A binder at this site on a bacterial FAD-dependent oxidoreductase had to accommodate mixed chemistry: basic side chains on strands, acidic ones in loops, and aromatic rings among both. Charged groups are costly to bury without partners, whereas rings call for close nonpolar packing.

Target sequence: MAQPVRFKVIVKAINYHDKDVASYQLYSEKRLPHFSPGQFIHLTIDEFDPSSFWPESRAFSVANAVLDRHTLNLTIGRQGDYTARILDELQIGDSIWAKGPYGEFCVDKMADCDRIVMIAGGTGVTPFCSFMDSAISLKLIPADEVILYYGARTSDLLIYHQLAERCSRAVSGFSAKYYVEHPLAGDNMVDINHGRLSIEAINADLGGCMNTVFYISGPKSMIQGFSQELVESYRVDSSRVILDAWE

Starting nanobody (VHH): QVQLVESGGGLVQAGGSLRLSCAASESTFSNYDVGWFRQAPGPEREFVATIDSFTGDTYYRNSVKGRFTISRDNAKNTVYLQMNNMKPEDTAVYYCAAENPALRSSKSGFTYWGQGTQVTVSS

In silico complex, binder last:
Amino acid sequence: MAQPVRFKVIVKAINYHDKDVASYQLYSEKRLPHFSPGQFIHLTIDEFDPSSFWPESRAFSVANAVLDRHTLNLTIGRQGDYTARILDELQIGDSIWAKGPYGEFCVDKMADCDRIVMIAGGTGVTPFCSFMDSAISLKLIPADEVILYYGARTSDLLIYHQLAERCSRAVSGFSAKYYVEHPLAGDNMVDINHGRLSIEAINADLGGCMNTVFYISGPKSMIQGFSQELVESYRVDSSRVILDAWE
Amino acid sequence: QVQLVESGGGLVQAGGSLRLSCAASESTFSNYDVGWFRQAPGPEREFVATIDSFTGDTYYRNSVKGRFTISRDNAKNTVYLQMNNMKPEDTAVYYCAAENPALRSSKSGFTYWGQGTQVTVSS
């Protein structure tokens, strides 16, 4: 795995999905180390002297495969004061600092499984976006079948729906299922399930959980509840339930 | 949680040397960015030196460059601060601090702190 580095990035684009969620395209003039899909960076918007210690920052999953070795895409939700500052203050053209790559929540090779299931709630989809971007480019997935279960509150917050559809078309063995808790009037997206993500619905869709490795990313309560249910109610081996855990 | 224990503090004459140690409770301490901070009488701790995880890159406060060296021994889960040519203005309580950047956190920055060790430089 590549060693972490400190690097400056320039905000090249911002896409506001609503008042609480935005996607950022960040550009590094310095060629970046290799990022494995699912890795994250620490981002600071505070003043930083690169000859000094690292300041306050927040961790964000990289949402692209970083194939050009220069561009990092992030999707950031308002969760506290620091992320509120990011959403309210960061502008196109701003120069800020990041460090990375970090993290081991990587959807890559697992021995002795037929199927990988990725379960994403809200912005928890971002480590899987990096996987999908990589899979499209390489035409390669680490199992016979990879299925994404992707839930959001509203259809507008299925921010990465188009990427998942591209991956489904481009990569044999990949598919995605979408869940919207509060459908908006006039929603006409094909293959959207109305309702909250649930292990019960996922198990029914899969036809059972045998020979499957699960990757779960999303709100803490979803990660904790889904992992417990898979292990205790569906008898999935705990070593086959991999969590994007937060401290 | 990592627990940090400083040792090696004490009294030293101006121009002398002292080595501080920061021992950690976890075998994964090599994943941690580690720093030394100090506090003389006054409201704020000041940065002294840090060493990054994995790369071993070091950073120093300007007033200690050339006199102090931070190093780590991953096999012993220990970080050192070698302090040479010490001056009375180096008198402070020295704190070891750590952060694990390989873990996601709702807040990052140095979050684990030792209890401190007194260093006194006499004339």

Residues are numbered sequentially along each chain, without an antibody numbering scheme. All structures and effects on binding described here were computed, not measured in a laboratory.

## Variant 1: D33Y

Asp33, in the binder's CDR1, formed a salt bridge with Lys99 on a target strand. D33Y made predicted binding far weaker than that of the starting design and was discarded. The variant could not be placed reliably on the target. Losing the charge pair, adding a bulky ring, or both may have been responsible.

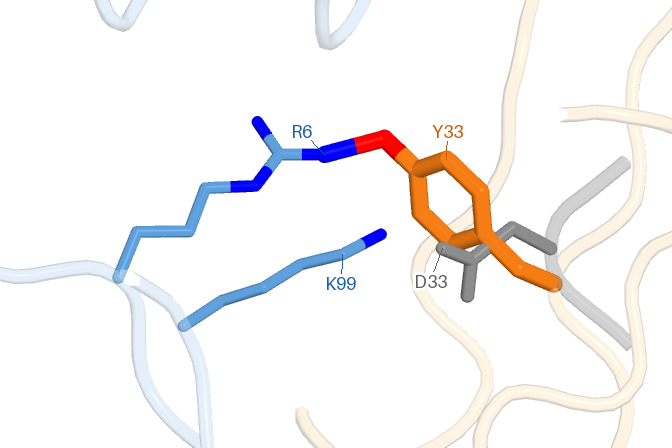
D33Y near target Arg6 and Lys99, with the old side chain in gray, the new one in orange and target residues in blue. These views use one predicted model apiece and draw its polar contacts as dashes; a bond that most other predictions lack is treated as absent in the text.

## Variant 2: L103I

Leu103 in CDR3 packed against target Glu247. L103I was expected to leave affinity about the same and was not kept. Isoleucine only grazed target Phe40 and Glu247. Further along CDR3, contacts with target Arg58 and a hydrogen bond to Ser57 disappeared, while binder Ser108 met target Glu56. Leucine's exact shape seemed unimportant.

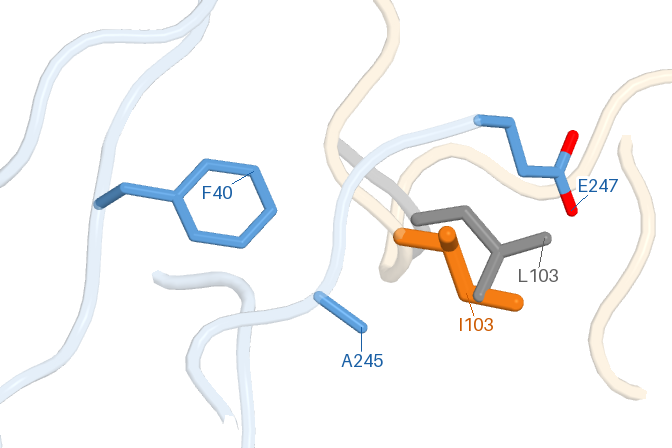
L103I with target Phe40, Ala245 and Glu247.

## Variant 3: F54Y

Phe54 in CDR2 rested on target Pro4. The F54Y variant was predicted to bind on par with the starting design, so phenylalanine stayed. Tyrosine preserved that contact and also reached target Tyr102, but its hydroxyl formed no hydrogen bond to the target, which may explain the lack of benefit.

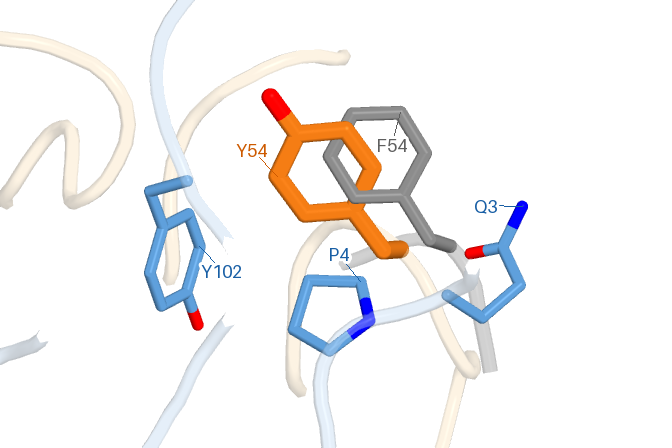
F54Y with target Gln3, Pro4 and Tyr102.

## Variant 4: D52Q

Asp52 in CDR2 was salt-bridged to target Arg6. D52Q made no appreciable difference to computed binding and was set aside. Glutamine hydrogen-bonded to the same arginine, suggesting that a neutral polar partner could stand in for the charge here.

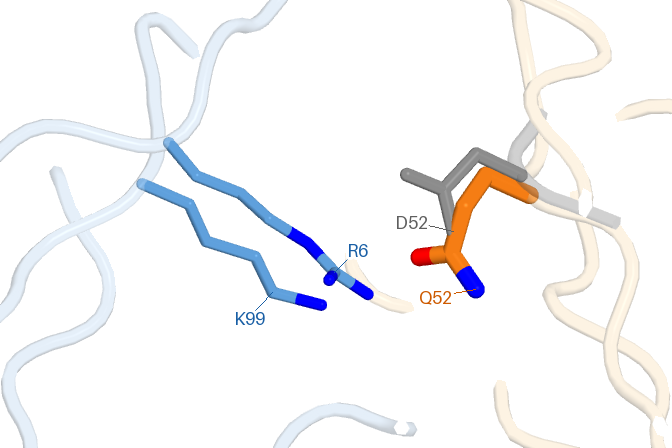
D52Q with target Arg6 and Lys99.

## Variant 5: L103R

L103R replaced the CDR3 leucine that lay against target Glu247. The mutation was expected to leave affinity intact and was not adopted. Arginine kept the packing and added a salt bridge to Glu247, but CDR3 again lost contacts with target Arg58 and a hydrogen bond to Ser57. These changes may have cancelled, or the bridge may have been worth little in competition with water.

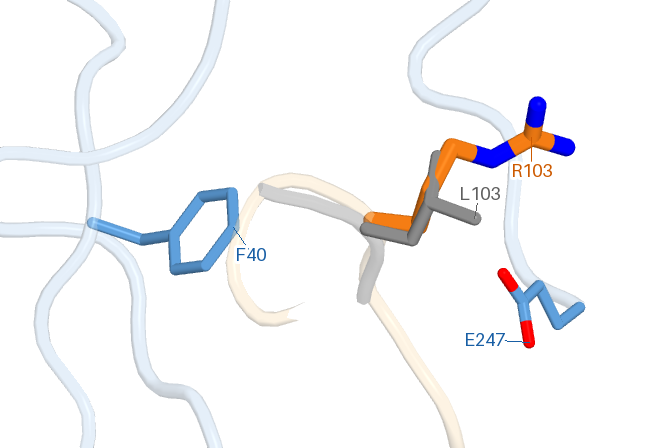
L103R with target Phe40 and Glu247.

## Variant 6: G109Q

Gly109 in CDR3 had no consistent contact with the target. The G109Q variant was predicted to bind more strongly than the starting design and became the best design so far.

Glutamine packed against target Glu56, and neighboring contacts reorganized. Binder Lys107 gained a backbone-to-backbone hydrogen bond with target Ser57, though it now lay near the like charge of Arg58, and binder Ser108 hydrogen-bonded to target Trp54. Three hydrogen bonds involving backbone atoms were lost, to target Ser57, Arg58 and Glu247. The gain probably reflected the added packing together with a better-seated loop.

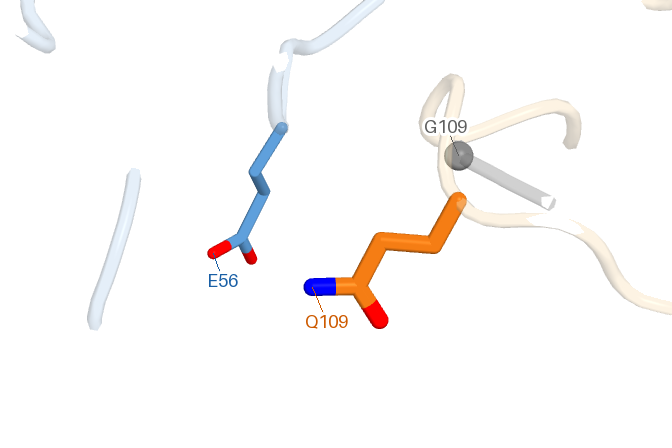
G109Q with target Glu56.

## Variant 7: K107R

Lys107 in CDR3 bonded through its backbone to target Ser57 and packed against Arg58, with the two positive charges close together. K107R left modelled binding essentially unchanged, and lysine was retained. Arginine reproduced all these features, so any repulsion presumably persisted.

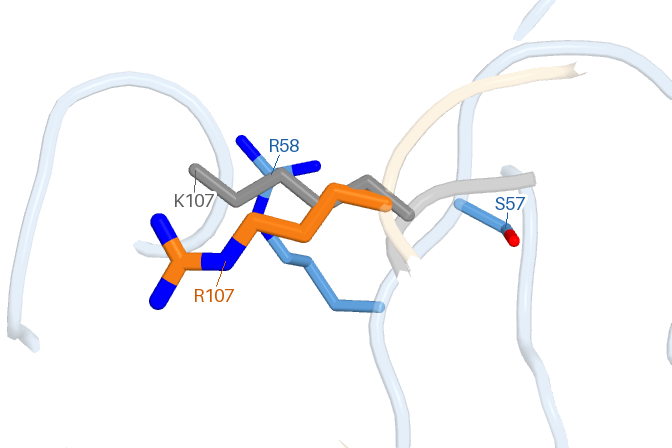
K107R with target Ser57 and Arg58.

## Variant 8: S105N

Ser105 in CDR3 packed on target Trp246 and hydrogen-bonded to its backbone through both main chain and side chain. S105N was expected to have little effect on affinity and was not carried forward. Asparagine maintained these interactions and extended to target Glu247, an extra contact that apparently added little.

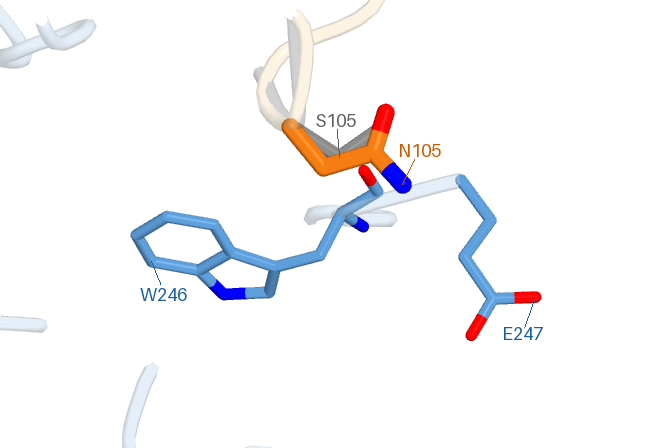
S105N with target Trp246 and Glu247.

## Variant 9: T55P

Thr55 in CDR2 only brushed target Gln3 and Pro4. Predicted binding of the T55P variant matched that of the best design so far, which remained in place. Proline and the adjacent binder Phe54 both packed against Gln3. The loop evidently tolerated proline, but closer contact near the start of the target chain seemed to count for little.

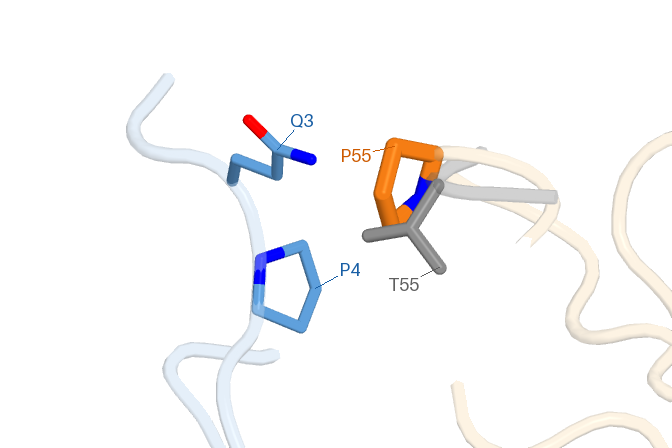
T55P with target Gln3 and Pro4.

## Variant 10: S108G

Ser108 in CDR3 hydrogen-bonded to target Trp54 and Ser57 and packed against Trp54. S108G made predicted binding far stronger and joined G109Q in the best design so far.

Glycine made only glancing contact with target His42, Trp54, Pro55 and Ser57, while binder Thr55 now packed on target Gln3. These contacts alone did not explain so large a gain. Serine may have crowded the site despite its hydrogen bonds, or glycine may have allowed a backbone conformation that is unfavorable for other residues.

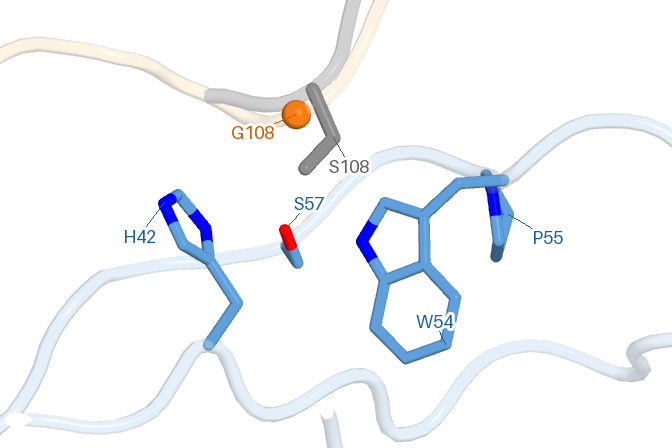
S108G with target His42, Trp54, Pro55 and Ser57.

## Variant 11: Y59H

Tyr59 in CDR2 packed against target Arg6 and Ser51. Y59H was expected to preserve affinity without improving it, and tyrosine was kept. Histidine held both contacts, touched target Ser52 and hydrogen-bonded to Arg6. Either ring appeared adequate, with the new bond perhaps only replacing one to water.

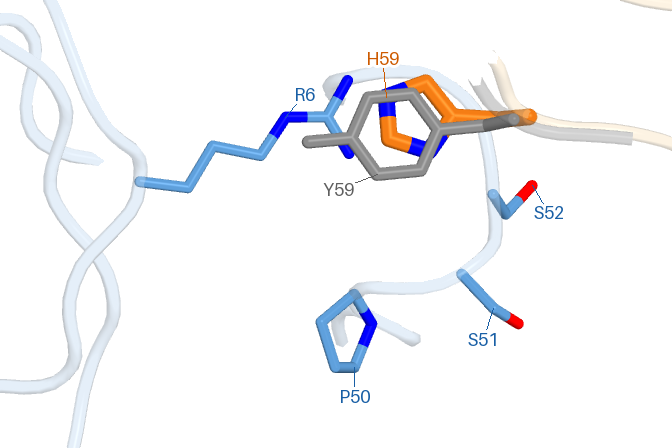
Y59H with target Arg6, Pro50, Ser51 and Ser52.

## Variant 12: G108E

Gly108 in CDR3 lay in light contact with target His42, Trp54, Pro55 and Ser57. The G108E variant was predicted to bind far more weakly than the best design so far and was rejected. No reliable bound arrangement emerged, so new contacts could not be assigned. Since serine had also fared worse than glycine, limited space or backbone strain was a plausible cause. Repulsion from nearby target Glu56 may have added to it.

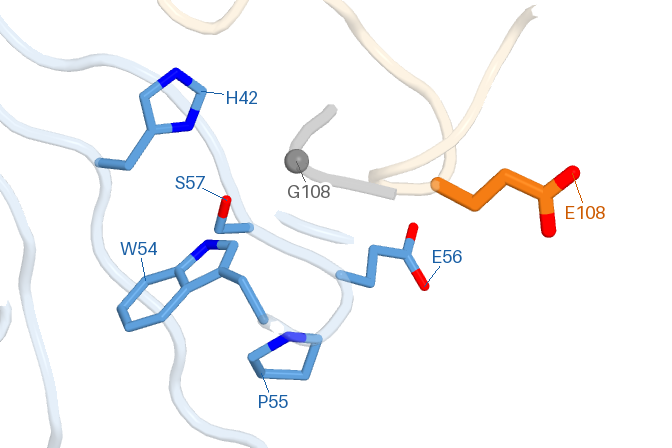
G108E laid onto the earlier design's pose, with target His42, Trp54, Pro55, Glu56 and Ser57.

## Variant 13: P101L

Pro101 in CDR3 made a backbone hydrogen bond to target His42 and packed against target Tyr102. P101L strengthened computed binding and was added to the best design so far. Leucine kept both interactions and also packed against target His42, Trp54 and Lys99, while binder Asp52 gained a salt bridge to Lys99. The longer side chain probably filled space among the rings and the lysine's aliphatic stem that proline had left empty.

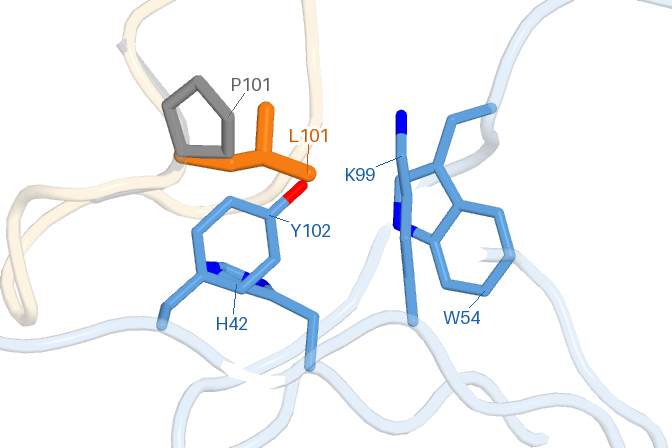
P101L with target His42, Trp54, Lys99 and Tyr102.

## Variant 14: S105H

By this stage, binder Ser105 made only marginal contact with target Trp246 and Glu247. S105H was expected to leave affinity much as it was and was not retained. Histidine packed against both residues and hydrogen-bonded to the Trp246 backbone. As with asparagine, more contact with the end of the target chain brought no clear benefit, perhaps because that segment was mobile.

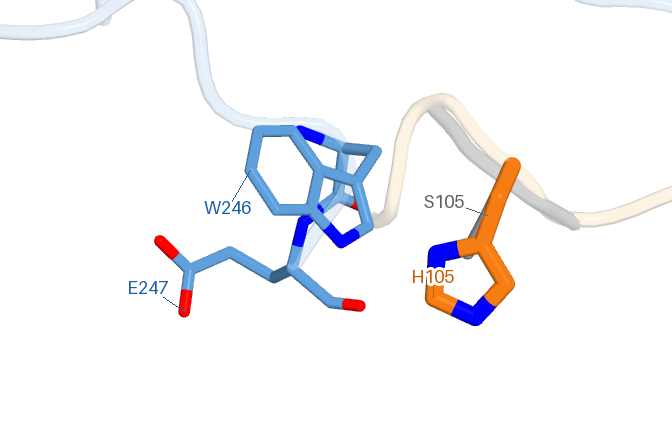
S105H with target Trp246 and Glu247.

## Variant 15: L101V

Binder Leu101 packed among target His42, Trp54, Lys99 and Tyr102, with a backbone hydrogen bond to His42. The L101V variant showed weaker predicted binding than the best design so far, so leucine stayed.

Valine kept the hydrogen bond but, like proline, packed only against Tyr102. Binder Asp52 lost its bridge to Lys99, and binder Phe54 lost its contacts with target Gln3 while gaining one with Tyr102. Hydrophobicity alone was evidently insufficient without leucine's reach.

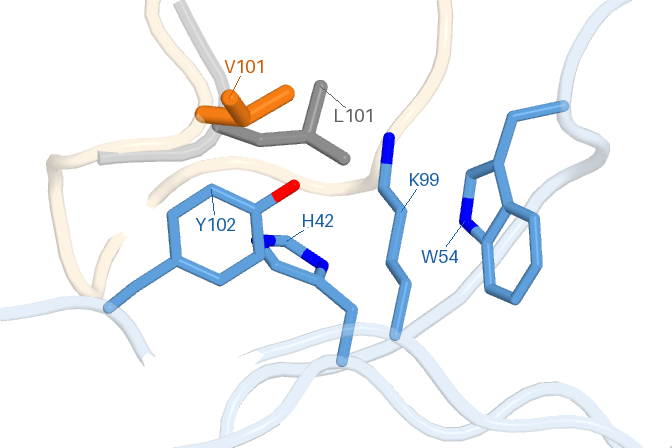
L101V with target His42, Trp54, Lys99 and Tyr102.

## Final design

The best design overall carried P101L, S108G and G109Q, all in CDR3. It had a confidently modelled interface and was predicted to bind far more strongly than the starting nanobody.

Final sequence: QVQLVESGGGLVQAGGSLRLSCAASESTFSNYDVGWFRQAPGPEREFVATIDSFTGDTYYRNSVKGRFTISRDNAKNTVYLQMNNMKPEDTAVYYCAAENLALRSSKGQFTYWGQGTQVTVSS

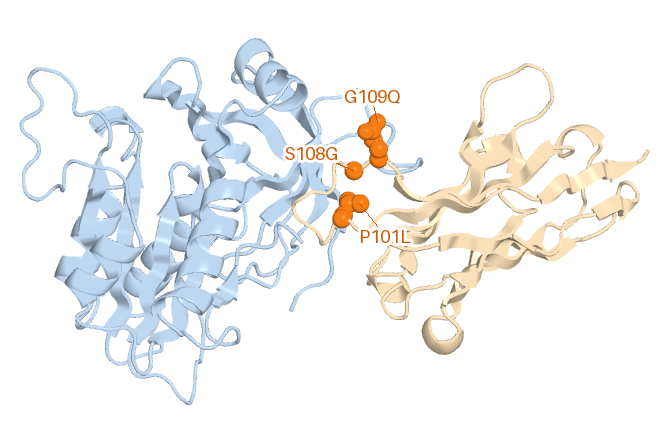
The final complex, with the target in pale blue, the binder in pale orange and side chains that differ from the start as orange spheres.

## What the predictions favored

The predictions favored a close steric fit in CDR3: a hydrophobic side chain at binder position 101 long enough to reach target His42, Trp54 and Lys99, glycine at 108, and glutamine rather than glycine at 109, against target Glu56. In CDR1 they favored keeping the small, acidic Asp33 opposite target Lys99.

Other contacts persisted from start to finish, although their importance was never tested by mutation. Binder Phe37, Phe47, Thr50 and Phe110 packed around target Phe53, and binder Arg104 paired with target Asp244, hydrogen-bonded to Ser61 and lay against Phe40.

Binder positions 52, 54, 55, 59, 103, 105 and 107 tolerated the substitutions tried, but extra hydrogen bonds, packing or a salt bridge there did not raise predicted affinity. The choices to avoid were tyrosine at 33, short side chains such as proline or valine at 101, and serine or glutamate in place of glycine at 108.